Shaping a nanobody to fit a DUF370 protein

The surface in question belongs to a DUF370 domain-containing protein from Natranaerobius. The binder, a 118-residue nanobody, covers a helix bearing both greasy and charged side chains, along with parts of the neighbouring strands and loops.

Target: MFVHIGDNIVLPIKEIVGIFDISVLEDKATRDFLKISEEEGFVKNNKYDNRERSFVLTGQNIYFSPITSVTLKKRIEKIYNQQDGDLFEQEEEDEIDNT

Starting nanobody: QVQLVESGGGLVQAGGSLRLSCAASGSTFSNLIMGWYRQAPGKQRDFLAVITGEGMPLYADSVKGRFTISRDNAKNTAYLQMNSLKVEDTAVYYCAAIDFLSSGKSYWGQGTQVTVSS

Co-folded model of the target and the binder:
């Protein structure tokens, strides 16, 4: 199972450790973690100039995304629901009920 | 809210070794990314190393090969093994934690003094 995170980047969902809002970069420790990760070659797409909305941590790499962390998490949930089938009615009910 | 307590600092001769410990409480430890920093007098607080919940370490170039970060999730403790210490390593050493599961906020310990004499 795969999720599209923007700019033609598709990631295996099983490799995703976390998805974080870009605002966490206001935190110094988080900035330093991403800076050292970039210097060590673990940031694969760091060319977004102030358009980043989230970043995705995998076991081996970090990816910035123009898509919000909330939206990416919903995409992953939707993919699992479509494959599982048991949650299809829950999604359809939410859409029909004007949630 | 995460609480961090550093220990293991002290006086050591150049070429010697020290092991720093950081005991964490107040959150599920395996969800924390743990890091070590230092601040020498008149200097900015410098990043040294970080280790993910799964145990992947990353190091600043200044300490690569001499320092080893590790963690023991059963003891809720992160470690910094410092070998081949130099006078330039004299600083207050700080433990940090990043809670990526809940808020992405960082937490800091009080610091422990490391003094390397020639």
């Amino acid at each position: 199972m795969f999720v599209h995170i923007g700019d033609n980047i598709v990631l295996p969902i099983k490799e995703i450790v976390g998805i974080f809002d870009i605002s966490v970069l206001e935190d110094k420790a988080t900035r330093d973690f991403l800076k050292i990760s970039e210097e060590e070659g673990f940031v694969k797409n760091n060319k977004y100039d102030n358009r980043e909305r989230s970043f995705v941590l995998t076991g081996q790499n970090i990816y910035f995304s123009p898509i919000t962390s909330v939206t990416l998490k919903k995409r992953i949930e939707k993919i699992y629901n479509q494959q599982d089938g048991d949650l299809f009615e829950q999604e359809e009910e939410d859409e029909i009920d004007n949630t | 809210q995460v609480q961090l307590v550093e220990s293991g600092g002290g006086l050591v001769q150049a070429g010697g070794s020290l092991r720093l410990s950081c005991a964490a409480s107040g959150s599920t430890f395996s969800n924390l990314i743990m890091g070590w920093y230092r601040q020498a007098p008149g200097k900015q607080r410098d990043f040294l190393a970080v280790i993910t919940g799964e145990g992947m370490p990353l190091y600043a170039d200044s300490v690569k090969g001499r320092f080893t970060i590790s963690r023991d999730n059963a003891k809720n403790t992160a470690y910094l093994q410092m070998n081949s210490l130099k006078v330039e390593d004299t600083a207050v050493y700080y433990c940090a934690a990043i809670d990526f599961l809940s808020s992405g906020k960082s937490y800091w310990g009080q610091g422990t003094q490391v003094t390397v004499s020639s």

All structures and outcomes here are computed predictions, and none has been checked by experiment. Residues are numbered sequentially along each chain, not by an antibody scheme. Each step makes one change to the parent, the best nanobody so far.

1. Problem: The binder's L58, in CDR2, rests against target I36, S37, E40 and F42. What does L58S do? Solution: It brings a large predicted loss, and the nanobody can no longer be placed reliably. Serine is probably too small and polar to cover the greasy I36 and F42. The parent stays.

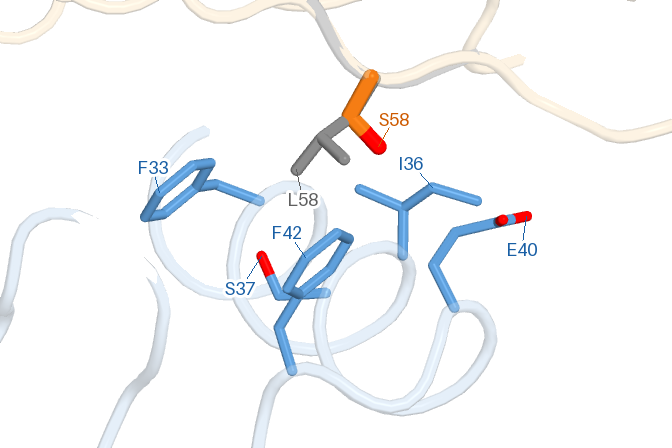
L58S overlaid on the parent's pose near target I36, S37, E40 and F42, with the old side chain gray, the new one orange and target residues blue, as in all close-ups. These views use one predicted model apiece and draw its polar contacts as dashes; the text counts only contacts that most of the models share.

2. Problem: S103, in the binder's CDR3, only grazes target V24. How does S103N fare? Solution: The prediction hardly moves. Asparagine also just brushes V24, while binder F100 loses touch with target T30. This peripheral spot seems to accept another small polar residue, but the change is not kept.

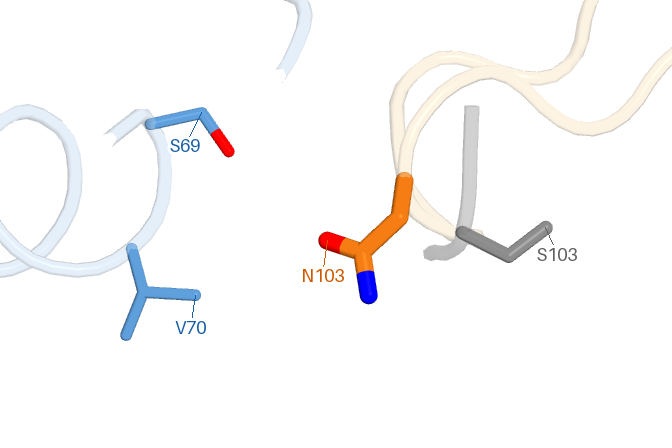
S103N with target S69 and V70, the parent overlaid on the new pose.

3. Problem: The binder's S106, also in CDR3, hydrogen bonds to target D27, including through backbone. What happens with S106R? Solution: The predicted loss is large, with no dependable binding arrangement. Arginine could in principle pair with aspartate, but it likely lacks room where serine makes short, close bonds. S106 remains.

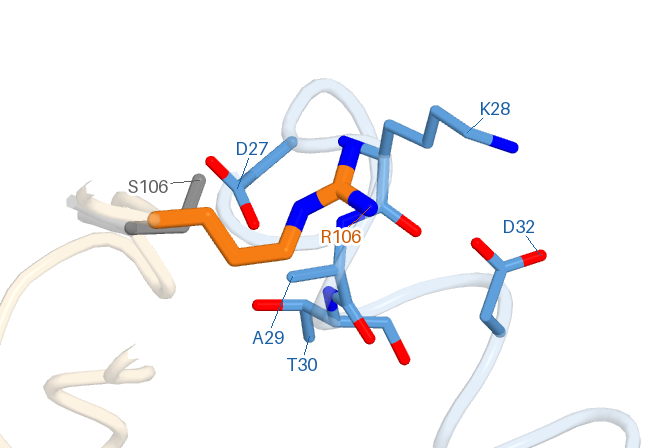
S106R overlaid on the parent's pose, near target D27, K28 and T30.

4. Problem: I98 in the binder's CDR3 sits against A29 on the target helix. What comes of I98D? Solution: A large predicted loss follows, and the complex becomes uncertain. Burying a charge against alanine, close to the target's acidic D27, is probably costly. The change is dropped.

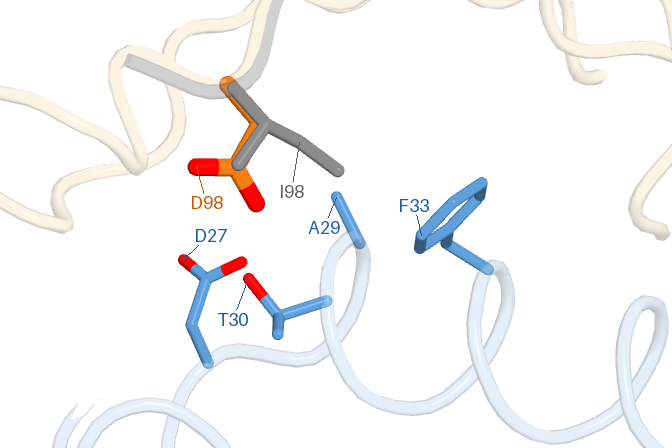
I98D overlaid on the parent's pose, near target D27, A29 and F33.

5. Problem: The binder's F100, in CDR3, nestles among target F20, T30, F33 and F55. How does F100H compare? Solution: It gives a large predicted loss and no trustworthy placement. Histidine keeps a ring, but a smaller, polar one that presumably suits this cluster of phenylalanines poorly. F100 stays.

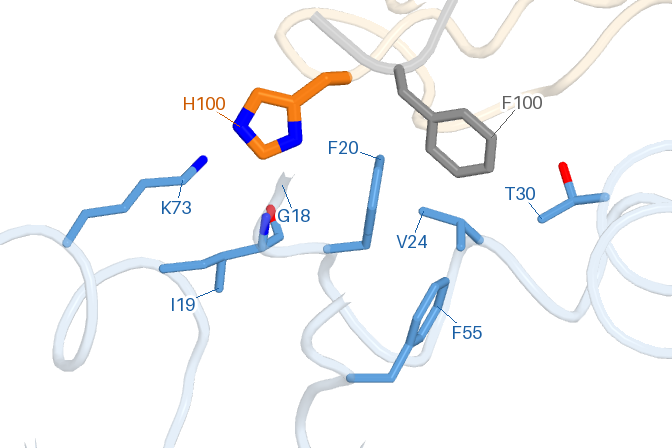
F100H with target F20, V24, T30 and F55.

6. Problem: G53, in the binder's CDR2, makes no consistent contact with the target. What does G53F do? Solution: The result is a clear predicted gain. The ring reaches V17 and L57 on the target's strands, apparently covering hydrophobic surface that glycine leaves bare. This variant becomes the parent.

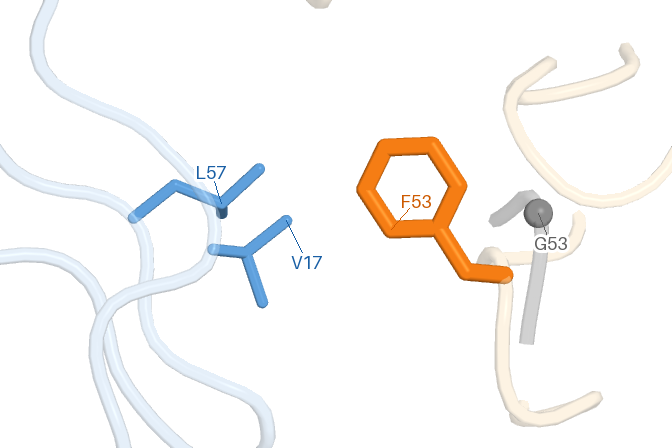
G53F with target V17 and L57.

7. Problem: Binder I98 still leans on target A29. What about its isomer, in I98L? Solution: The predicted loss is large. Leucine touches target A29 and F33, but the nanobody shifts on the target. Hydrophobicity alone seems insufficient here, and isoleucine's branch near the backbone may matter. I98 is retained.

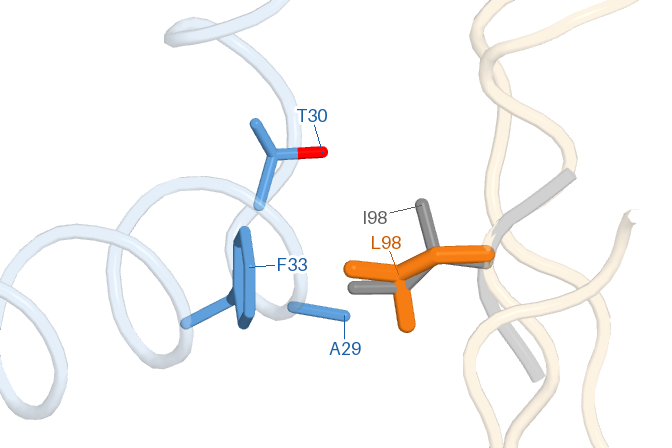
I98L with target A29, T30 and F33.

8. Problem: L101, in the binder's CDR3, has no regular partner on the target. What follows from L101F? Solution: A clear predicted gain makes this the new parent. Phenylalanine meets target G18 and F20. With no side chain, G18 plausibly leaves room for a flat ring to lie against the strand.

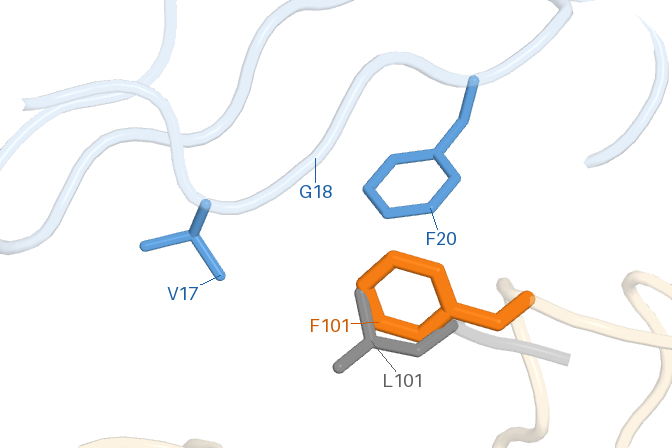
L101F with target V17, G18 and F20.

9. Problem: In this parent, CDR3's G104 lightly brushes target V24 and D27. How does G104Q fare? Solution: The prediction is essentially level. Glutamine settles against V24, but a polar side chain on a small greasy one may offer little. The parent keeps its glycine.

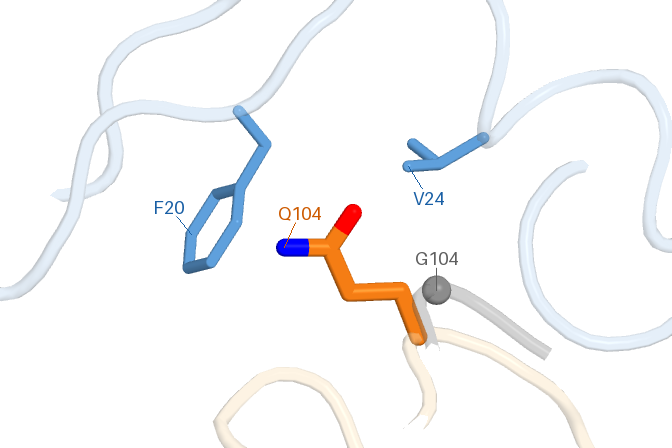
G104Q with target F20 and V24.

10. Problem: The binder's F53 lies against target V17 and L57. What is the effect of F53M? Solution: There is no appreciable predicted difference. Methionine keeps L57 and gives up V17, which suggests that a long, flexible hydrophobic chain can stand in for the ring. F53 carries forward.

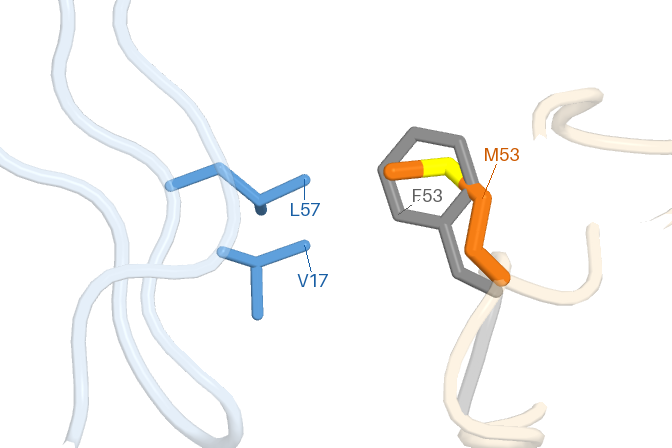
F53M with target V17 and L57.

11. Problem: Binder F100 now contacts target F20, V24, T30, F33 and F55. What happens with F100S? Solution: The design takes a large predicted loss, and its position on the target is left in doubt. Serine would leave the pocket mostly empty. As with histidine, the likely shortfall is nonpolar bulk, and F100 stays.

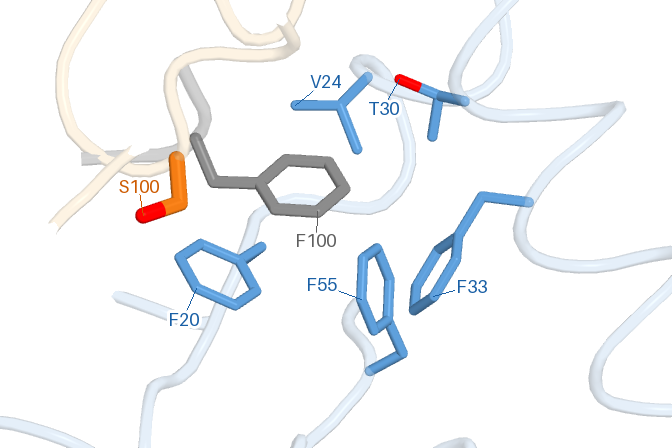
F100S overlaid on the parent's pose, near target F20, F33 and F55.

12. Problem: V50, at the start of the binder's CDR2, touches target F33. What does V50P do? Solution: It causes a large predicted loss and is discarded. Proline still touches F33, and binder F47 now does too, so the contacts do not explain the drop. Proline, lacking a backbone NH, may disturb the nanobody's own strand.

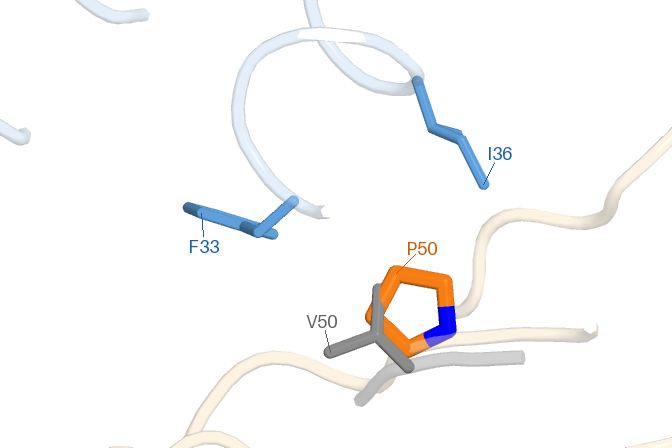
V50P with target F33 and I36.

13. Problem: T52, in the binder's CDR2, also rests on target F33. How does T52W compare? Solution: The predicted gain is large, and this variant becomes the parent. Tryptophan keeps F33 and extends to target F42, L57, G59, Q60, N61 and I62, apparently filling a hollow between helix and strands. Elsewhere, binder Y37 meets target K28, binder R45 gains a backbone hydrogen bond with K28, and binder I98 reaches target T30. Binder F101 loses target F20.

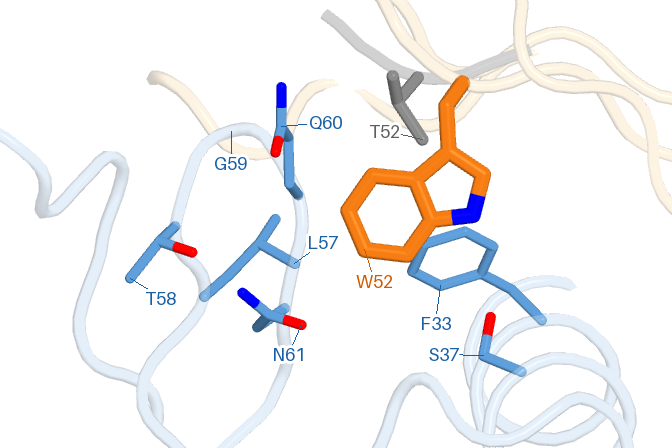
T52W with target F33, L57, G59, Q60 and N61.

14. Problem: Binder I98 now sits against target A29, T30 and F33. What comes of I98M? Solution: A large predicted loss leaves the parent in place. Methionine has the same partners, and binder F101 regains target F20, but the contacts with target K28 vanish and binder W52 loses target L57. With aspartate and leucine also faring badly, isoleucine's particular shape seems to help seat the nanobody.

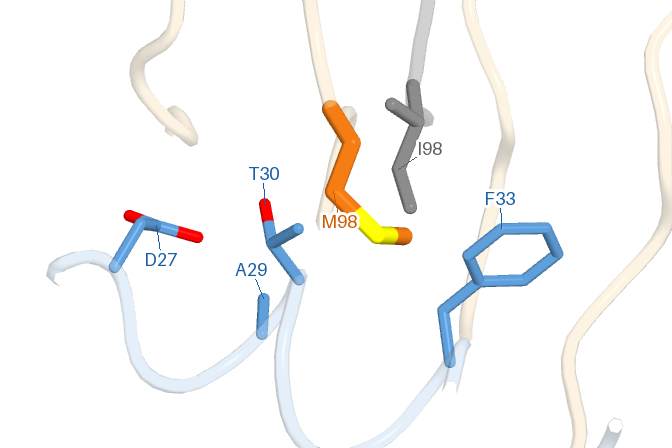
I98M with target A29, T30 and F33.

15. Problem: The binder's S103 skims target F20 and V24. What does S103Y do? Solution: The predicted loss is large. Tyrosine only grazes V24, while binder Y37 and R45 let go of target K28 and binder I98 loses target T30. Since asparagine was tolerated in an earlier parent, the ring's bulk may be what unsettles the fit. Serine stays.

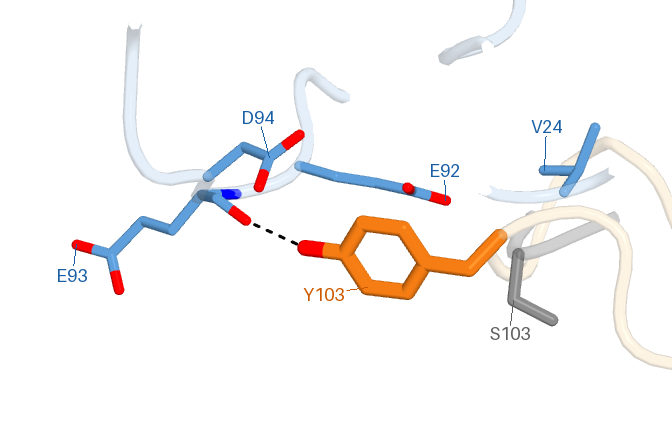
S103Y with target V24, E92, E93 and D94, the parent overlaid on the new pose.

16. Problem: Binder F53 now covers target V17, L57 and G59. How does F53L fare? Solution: This is a large predicted loss, so F53 stays. Leucine retains only V17, and the R45 bond to target K28 and the I98 contact with target T30 disappear. Phenylalanine and methionine both touch L57, so reaching it may be what counts, though methionine was tried in an earlier parent.

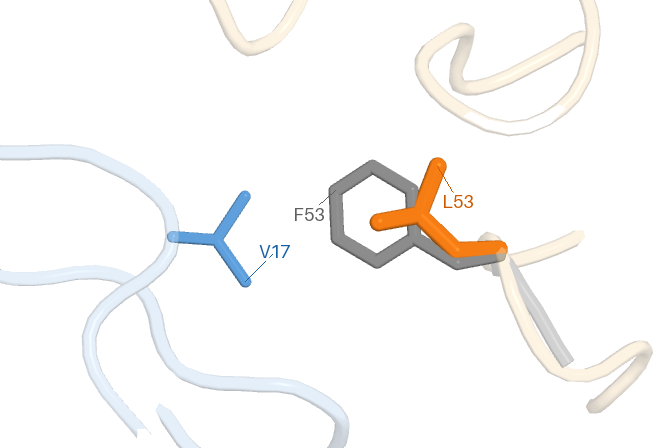
F53L with target V17, the parent overlaid on the new pose.

17. Problem: The binder's W52 spans target F33, F42, L57 and the stretch from G59 to I62. What happens with W52F? Solution: The prediction shows a large loss, and W52 is kept. Phenylalanine holds only F33 and L57, probably because, like threonine, it is too small to fill the hollow. The contacts with target K28 go, and binder I98 loses target F33. Binder F100 gains target V24, but binder D61 comes close to the like-charged target E40.

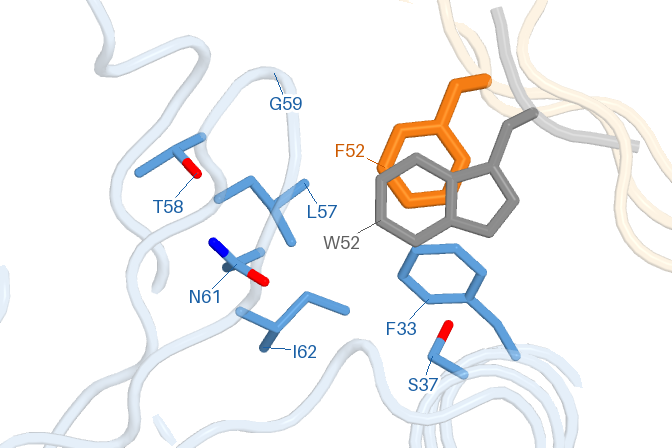
W52F with target F33, L57, G59, N61 and I62.

The best design overall is the one from step 13. It carries G53F, L101F and T52W, with a confidently modelled interface and a large predicted gain over the start.

Final nanobody: QVQLVESGGGLVQAGGSLRLSCAASGSTFSNLIMGWYRQAPGKQRDFLAVIWFEGMPLYADSVKGRFTISRDNAKNTAYLQMNSLKVEDTAVYYCAAIDFFSSGKSYWGQGTQVTVSS

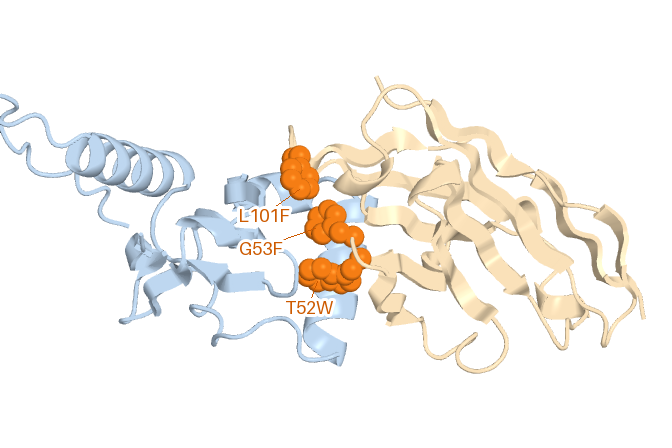
The final complex, with the target pale blue, the binder pale orange and side chains that differ from the start as orange spheres.

So what does this target want? The predictions favor broad hydrophobic coverage of its F33 and the adjoining strands. On the binder, that means tryptophan at 52 to span the hollow, phenylalanine at 100 among the target's aromatic rings, and leucine at 58 over target I36 and F42. Position 53 favors a hydrophobic side chain that reaches target L57, such as phenylalanine or perhaps methionine. Phenylalanine is also favored at 101, where it ends up against target V17.

Along the helix, the predictions favor keeping the binder's I98, V50 and small, hydrogen-bonding S106. The modelled interface also has polar links that no step changes directly: binder Y37 to target D32, binder R45 to target K28, and a salt bridge from binder K64 to target E40.

The predictions disfavor smaller polar residues at binder positions 58 and 100, proline at 50, tyrosine at 103 and arginine at 106. They also warn against seemingly mild swaps, since I98L, I98M, F53L and W52F all keep a hydrophobic side chain and all bring large predicted losses.